Side-chain changes in an antibody Fv directed at acyl carrier protein

The site on acyl carrier protein posed a mixed chemical problem. Its largely helical surface was crowded with carboxylates, which are costly to bury without polar partners, yet nonpolar side chains lay exposed among them. All structures and binding effects described here were computed from modelled interfaces, and none was measured.

Target: MENIEQRVKKIVAEQLGVNESEIKNESSFVDDLGADSLDTVELVMALEEEFECEIPDEEAEKITTVQQAIDYVNAHLKK

Starting Fv: VH: QVQLQESGPGLVKPSETLSLTCTVSGFSLKYHFWHWVRQAPGKGLEWLGVINSIGRTYYNTPFTSRLTISVDTSKNQFSLKLSSVTAADTAVYYCARTFRSAFDHWGQGTLVTVSS VL: EIVLTQSPDFQSVTPKEKVTITCRASQSVSGPVHWYQQKPDQSPKLLIKHTSELQSGIPSRFSGSGSGTDFTLTINSLEAEDAATYYCQQSDSLSITFGQGTKLEIK

Predicted starting complex, target first:
Amino acid sequence: MENIEQRVKKIVAEQLGVNESEIKNESSFVDDLGADSLDTVELVMALEEEFECEIPDEEAEKITTVQQAIDYVNAHLKK
Amino acid sequence: QVQLQESGPGLVKPSETLSLTCTVSGFSLKYHFWHWVRQAPGKGLEWLGVINSIGRTYYNTPFTSRLTISVDTSKNQFSLKLSSVTAADTAVYYCARTFRSAFDHWGQGTLVTVSS
Amino acid sequence: EIVLTQSPDFQSVTPKEKVTITCRASQSVSGPVHWYQQKPDQSPKLLIKHTSELQSGIPSRFSGSGSGTDFTLTINSLEAEDAATYYCQQSDSLSITFGQGTKLEIK
Repeated sequence: MENIEQRVKKIVAEQLGVNESEIKNESSFVDDLGADSLDTVELVMALEEEFECEIPDEEAEKITTVQQAIDYVNAHLKK
Repeated sequence: QVQLQESGPGLVKPSETLSLTCTVSGFSLKYHFWHWVRQAPGKGLEWLGVINSIGRTYYNTPFTSRLTISVDTSKNQFSLKLSSVTAADTAVYYCARTFRSAFDHWGQGTLVTVSS
Repeated sequence: EIVLTQSPDFQSVTPKEKVTITCRASQSVSGPVHWYQQKPDQSPKLLIKHTSELQSGIPSRFSGSGSGTDFTLTINSLEAEDAATYYCQQSDSLSITFGQGTKLEIK
């Protein structure tokens, strides 16, 4: 069973069309991985779908790096 | 292989609710984004809104009070309801999918006429 | 809301000629612009994604470019089958808009 970090990176790779091996935890979606503003919205929606957690718009605005996505999922994962 | 097909009544009376369903075949609703776009006769394309497979929606601002988009993953379908319609809502309605903001798959479209 | 204005609205063109369609945004767009072809009584078809990337299955005579407020679709050697209406599209977060369309007819 893959850990949360691995699952987040797979979603990011699929949603942004990048190679999973090129994703670092500190990678910025926009600056490092080439996302535009709609890509980041769609990425957040895909994370909600994968982890079955809600990410309100105000929290989604704060999630700009892979590590921030991992941290949010860890803090809000349903048991 | 991925196919989207709109269905629903082609004629709706003014002030009533327009209701359409998009059936997706050959592909799961998960991890993609599902839209409604319309085109009035002789006019351009107008985006209405989007839904994902867990029901999160975003609507184009003029439609926020009248539009509901919903999803039924067991049937691999998503749906549109537009309330209080007028003749201005007469259009071909398309369901469509995006990936990285581009509409890469479209249904064939269905004409809905709003008339007494 | 970002308004996309295409130019021209209509053009009658000769086969084999180069055609350029412009799409001008009312303010700078940070994201890419996409282009669609729509033939009569058909659904739109994606031609160019992410400003300049040719969609799979689309002939190489189509190309796109642009940034900021100005974007173009180019058909390098027009063919009869290219008679259609063309739309540009942008996304700014939760706001998706299309240009008004450019209709091309063959002389």

Antibody residues are marked HC (heavy chain) or LC (light chain), and unmarked residues belong to the target. Numbering is sequential along each chain.

HC Tyr31→Trp was predicted to be equivalent in binding to the starting design. The tyrosine had packed against Ile11, Glu49 and Glu50. The larger indole also reached Glu14 and Ala46, but hydrogen bonds to Glu50 and Gln15 were lost. Added packing may have balanced lost polar contacts, and the tyrosine was kept.

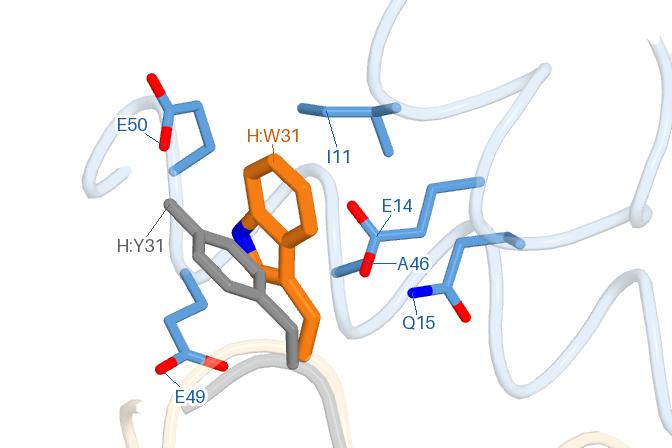
HC Tyr31→Trp near Ile11, Glu14, Ala46, Glu49 and Glu50, with the old side chain gray, the new one orange and target residues blue. Throughout, dashed lines are the polar contacts of just the one model drawn; the text follows the consensus of the predictions, so the two can differ.

In the LC Ser91→Met variant, predicted binding was weaker than in the starting design. The serine had rested against Leu38, where a longer side chain may not fit, although the variant gave no reliable structure to confirm this.

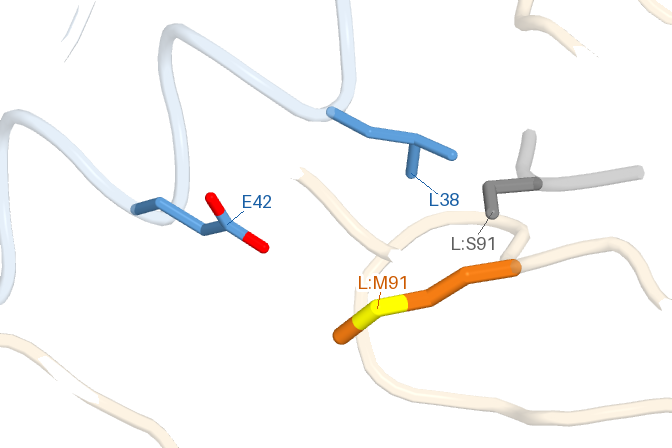
LC Ser91→Met with Leu38 and Glu42.

With HC Ser53→Gly + HC Thr98→Ser + LC Ser93→Gly, computed binding came out weaker than for the starting design. The original residues had hydrogen-bonded to Glu49, Glu42 and Ser37, respectively, with LC Ser93 using its backbone. The new complex could not be modelled with confidence, and no single mutation could be blamed.

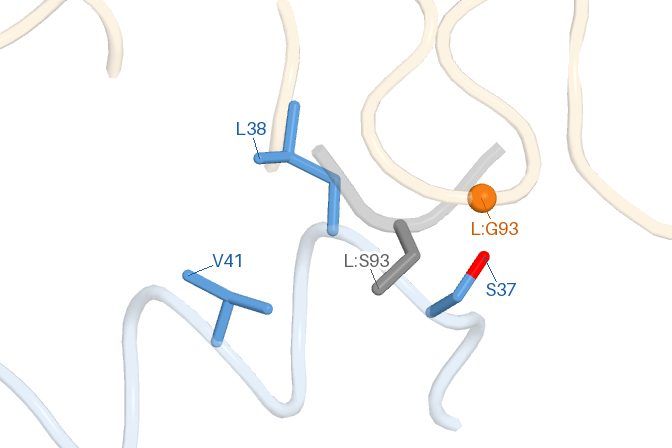
LC Ser93→Gly with Ser37, Leu38 and Val41.

HC Arg100→Trp, set against the starting design, was predicted to bind more weakly. This CDR-H3 arginine had formed a salt bridge with Asp39, packed against Leu16 and hydrogen-bonded to the Leu16 backbone. The placement of the tryptophan was uncertain, but a neutral indole cannot replace the charge pair, which plausibly contributed.

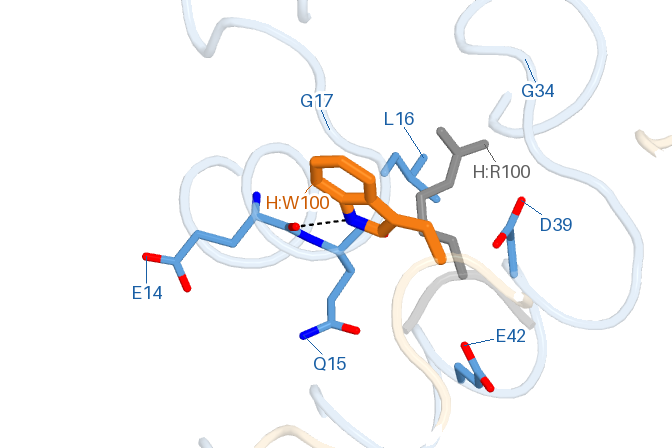
HC Arg100→Trp with Leu16, Gly34 and Asp39.

In the HC Arg100→Ser + HC Ser101→Gly variant, modelled binding was weaker than in the starting design. Shortening both residues removed the charge facing Asp39 and the side chain touching Leu38. Either loss could have mattered, and no dependable geometry emerged.

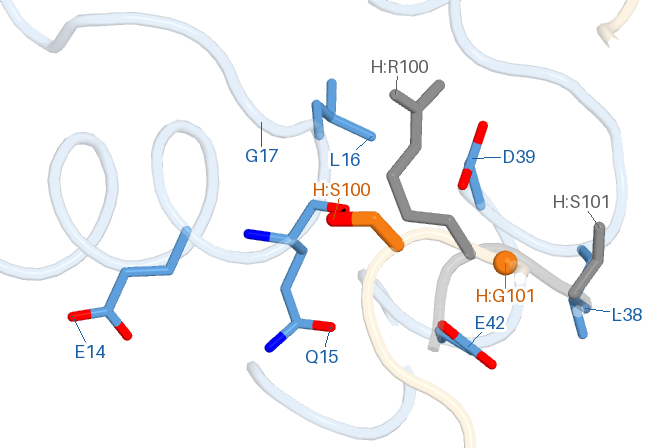
HC Arg100→Ser + HC Ser101→Gly with Leu16, Leu38 and Asp39.

With LC Gly31→Asp, predicted binding came out stronger than for the starting design. The glycine had only grazed Asp36, whereas the aspartate packed against it and hydrogen-bonded to the backbone and side chain of Ser37. HC Ser101 also gained hydrogen bonds to Asp36 and Asp39. Ser37 begins a helix, where free backbone amides welcome a carboxylate, which may explain why an acid suited this acidic surface. The mutation was carried forward.

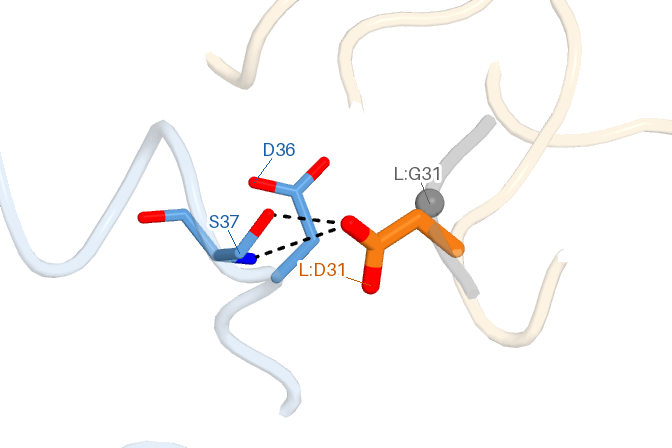
LC Gly31→Asp with Asp36 and Ser37.

HC Lys30→Ser was computed to bind more strongly than the best design so far. Despite its complementary charge, the lysine had scarcely met Glu49, while the serine hydrogen-bonded to it. A short hydroxyl side chain was probably easier to hold in place than a long, flexible one. The serine was retained.

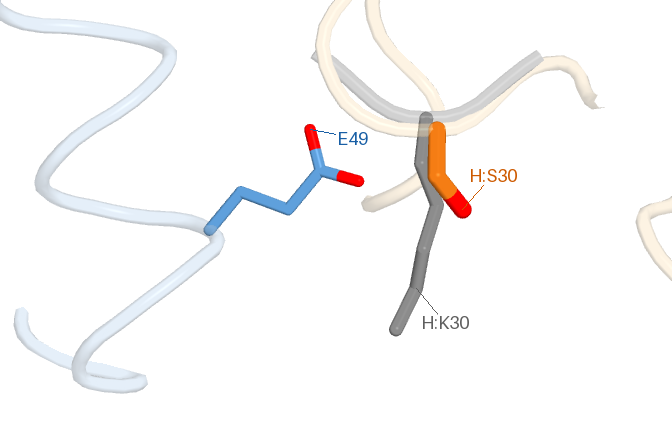
HC Lys30→Ser with Glu49.

In the HC His32→Gln + HC Thr98→Val variant, predicted binding was stronger than in the best design so far. Neither residue at HC position 32 made steady target contact, and the valine gave up the threonine's hydrogen bond to Glu42. However, HC His35 now bonded to Glu42, HC Phe99 packed against Gln15, and HC Ser101 engaged Asp39 through its backbone instead of its hydroxyl. The benefit therefore appeared indirect, and both mutations were carried forward.

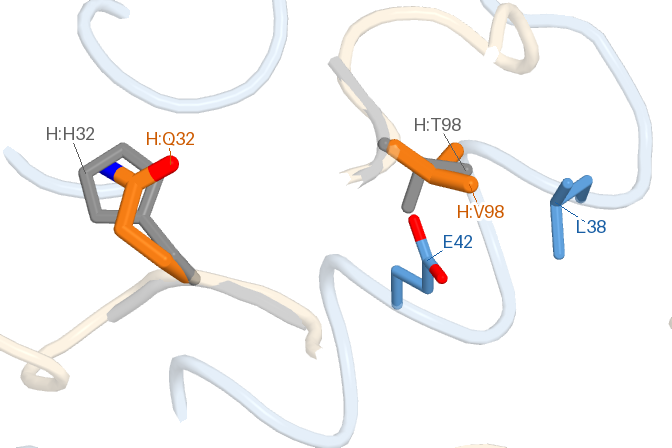
HC His32→Gln + HC Thr98→Val with Leu38 and Glu42.

With HC Phe33→Asp + HC Ile54→Leu, computed binding came out far weaker than for the best design so far. The phenyl ring had covered Gln15, Glu42, Met45 and Ala46, whereas the aspartate met only Glu42, bringing like charges together. The leucine kept contact with Glu49 but lost Glu48, and HC Arg56 and HC Tyr58 lost their bonds to Asp57. Repulsion and reduced packing were likely causes, although the mutations were not tested separately.

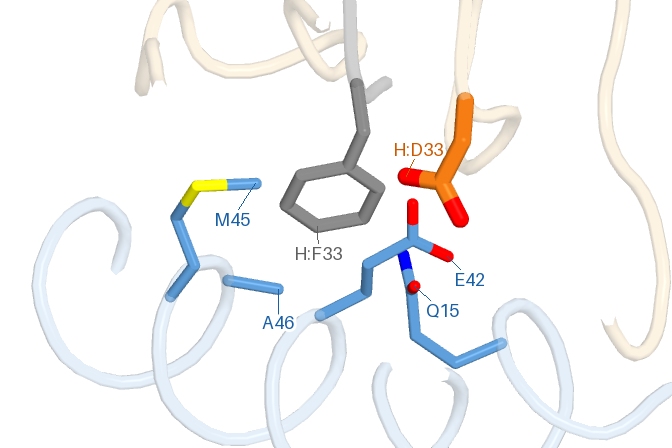
HC Phe33→Asp with Gln15, Glu42, Met45 and Ala46.

HC Val98→Ser + HC Phe99→Leu + LC Asp31→Gly, compared with the best design so far, gave far weaker predicted binding. The serine hydrogen-bonded to Glu42, but the leucine failed to reach Gln15 and the glycine lost the bonds to Ser37. Hydrogen bonds from HC Tyr31 to Gln15 and from HC Arg100 to Leu16 also disappeared, suggesting that several loops had loosened.

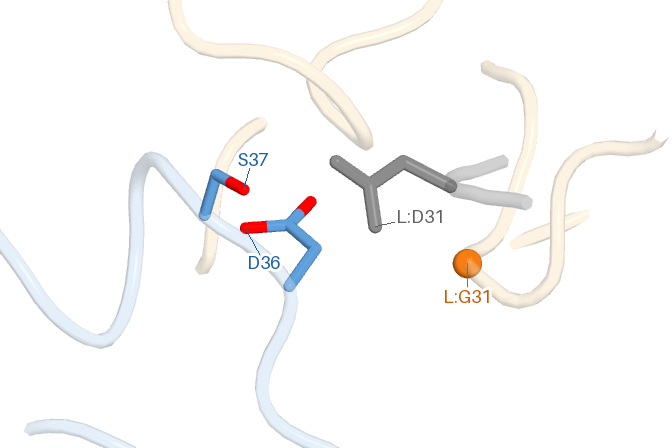
LC Asp31→Gly with Asp36 and Ser37.

In the HC Arg56→Lys + HC Val98→Arg variant, modelled binding was far weaker than in the best design so far. The lysine preserved salt bridges to Glu48 and Asp57, and the new arginine added bridges to Asp36, Asp39 and Glu42, so the direct contacts did not explain the result. Fitting a bulky charge into the valine's space may have been costly. Elsewhere, HC Tyr31 lost contact with Ile11, and HC Tyr58 lost its packing against Met45 and its bond to Asp57.

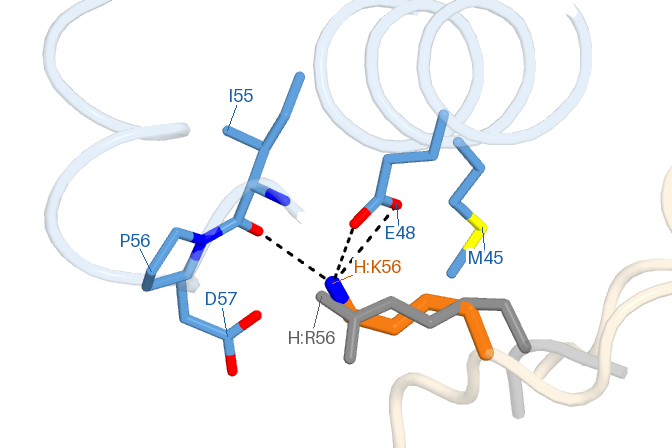
HC Arg56→Lys with Met45, Glu48, Ile55 and Asp57.

With HC Ser53→His + HC Arg56→Tyr + LC Ser93→Met, predicted binding came out about equal to that of the best design so far. The tyrosine stayed against Met45 but forfeited the salt bridges to Glu48 and Asp57. The histidine kept the hydrogen bond to Glu49 and added packing there, while the methionine reached Val41. Gains and losses may have cancelled, and the set was not adopted.

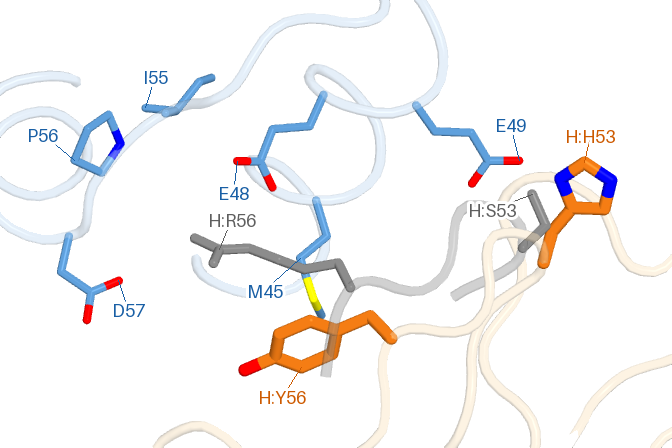
HC Ser53→His + HC Arg56→Tyr with Met45, Glu48, Glu49 and Asp57.

LC Glu53→Thr was equivalent in computed binding to the best design so far. Neither residue made lasting contact with the target, and removing this outlying negative charge brought no evident benefit. The glutamate stayed.

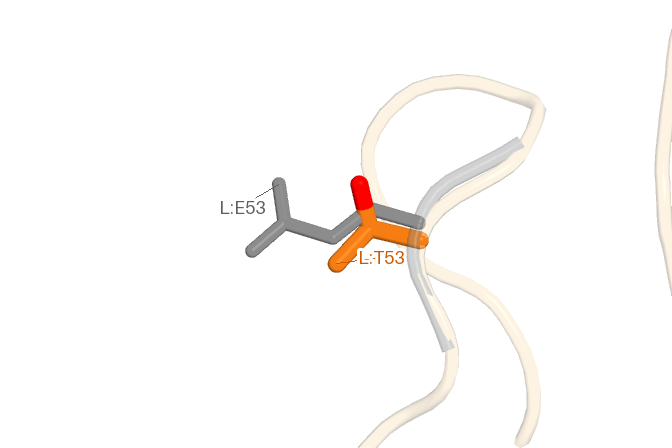
LC Glu53→Thr, with no target residue near enough to be drawn.

In the HC Tyr58→His + LC Asp31→Gly variant, predicted binding was about as strong as in the best design so far. The histidine kept contact with Met45 but lost Asp57, and the glycine again lacked the bonds to Ser37. The contacts did not explain why these losses were tolerated. Neither mutation was kept.

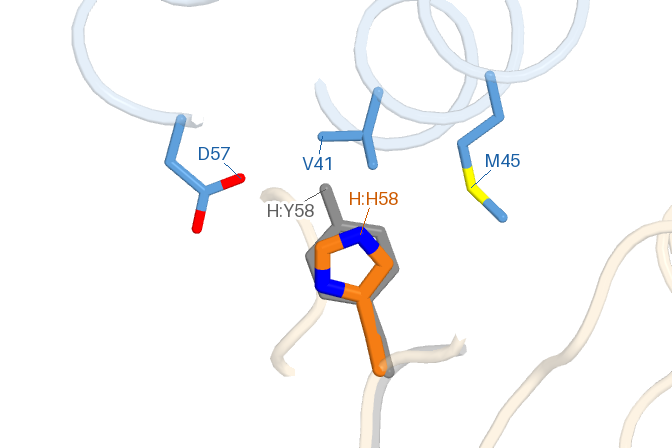
HC Tyr58→His with Val41, Met45 and Asp57.

With LC Leu94→Phe, modelled binding came out about level with the best design so far. Both side chains lay against Leu38 and Val41, so this nonpolar patch apparently accepted either shape. The design was left unchanged.

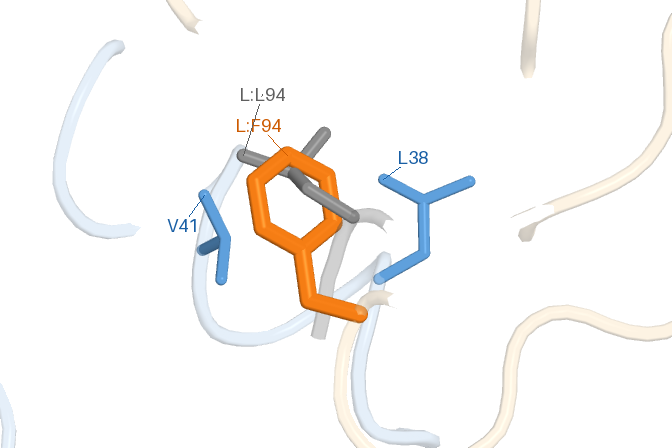
LC Leu94→Phe with Leu38 and Val41.

LC Asp92→Tyr + LC Ser93→Gly + LC Leu94→Phe was predicted to bind more strongly than the best design so far. The contacts offered little explanation. The tyrosine, like the aspartate, only brushed Ser37, the glycine kept the backbone hydrogen bond to Ser37, and the phenylalanine covered Leu38 and Val41. Since the phenylalanine alone had been neutral, the gain seemed to need at least one neighboring mutation, perhaps through reduced negative charge or altered loop flexibility. All three were retained.

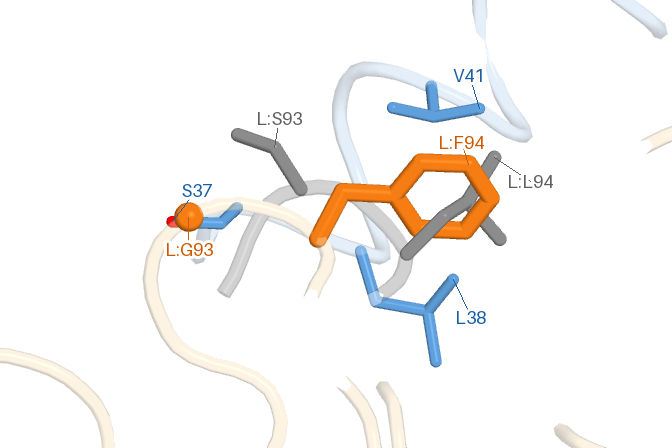
LC Ser93→Gly + LC Leu94→Phe with Ser37, Leu38 and Val41.

This variant was the best overall, with a confidently modelled interface and far stronger predicted binding than the starting design. It carried HC Lys30→Ser + HC His32→Gln + HC Thr98→Val + LC Gly31→Asp + LC Asp92→Tyr + LC Ser93→Gly + LC Leu94→Phe.

Final Fv: VH: QVQLQESGPGLVKPSETLSLTCTVSGFSLSYQFWHWVRQAPGKGLEWLGVINSIGRTYYNTPFTSRLTISVDTSKNQFSLKLSSVTAADTAVYYCARVFRSAFDHWGQGTLVTVSS VL: EIVLTQSPDFQSVTPKEKVTITCRASQSVSDPVHWYQQKPDQSPKLLIKHTSELQSGIPSRFSGSGSGTDFTLTINSLEAEDAATYYCQQSYGFSITFGQGTKLEIK

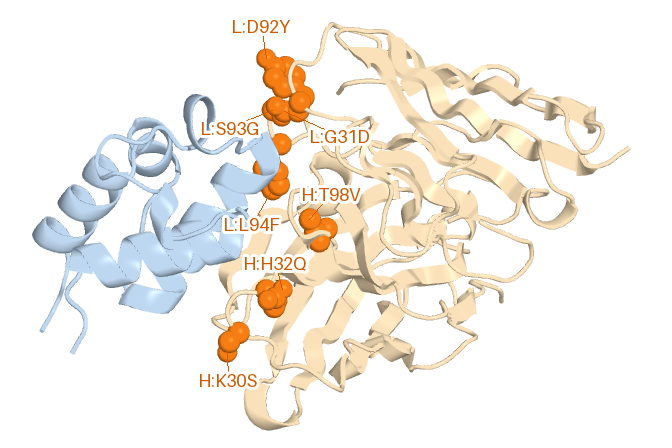
The final complex, with the target pale blue, the binder pale orange and side chains that differ from the start as orange spheres.

Taken together, the predictions favored nonpolar packing bordered by well-placed polar partners. Aromatic rings at HC positions 31, 33 and 99 covered the surface around Ile11, Gln15 and Met45, while leucine or phenylalanine at LC position 94 covered Leu38 and Val41. Arginine was preferred at HC position 100, opposite Asp39. HC Arg56 paired with Glu48 and Asp57, although tyrosine was tolerated there in one combination. Short hydrogen-bonding side chains were favored at LC position 31, facing Ser37, and at HC position 30, near Glu49. However, LC Asp31 was dispensable in one combination, and the HC Ser30 bond was not evident in the final model.

The predictions disfavored methionine at LC position 91, where serine sufficed, along with variants that removed HC Arg100, put an acid at HC position 33 beside Glu42, or placed arginine at HC position 98. Even on this acidic target, additional salt bridges did not ensure stronger predicted binding, and local fit appeared to matter more than net charge.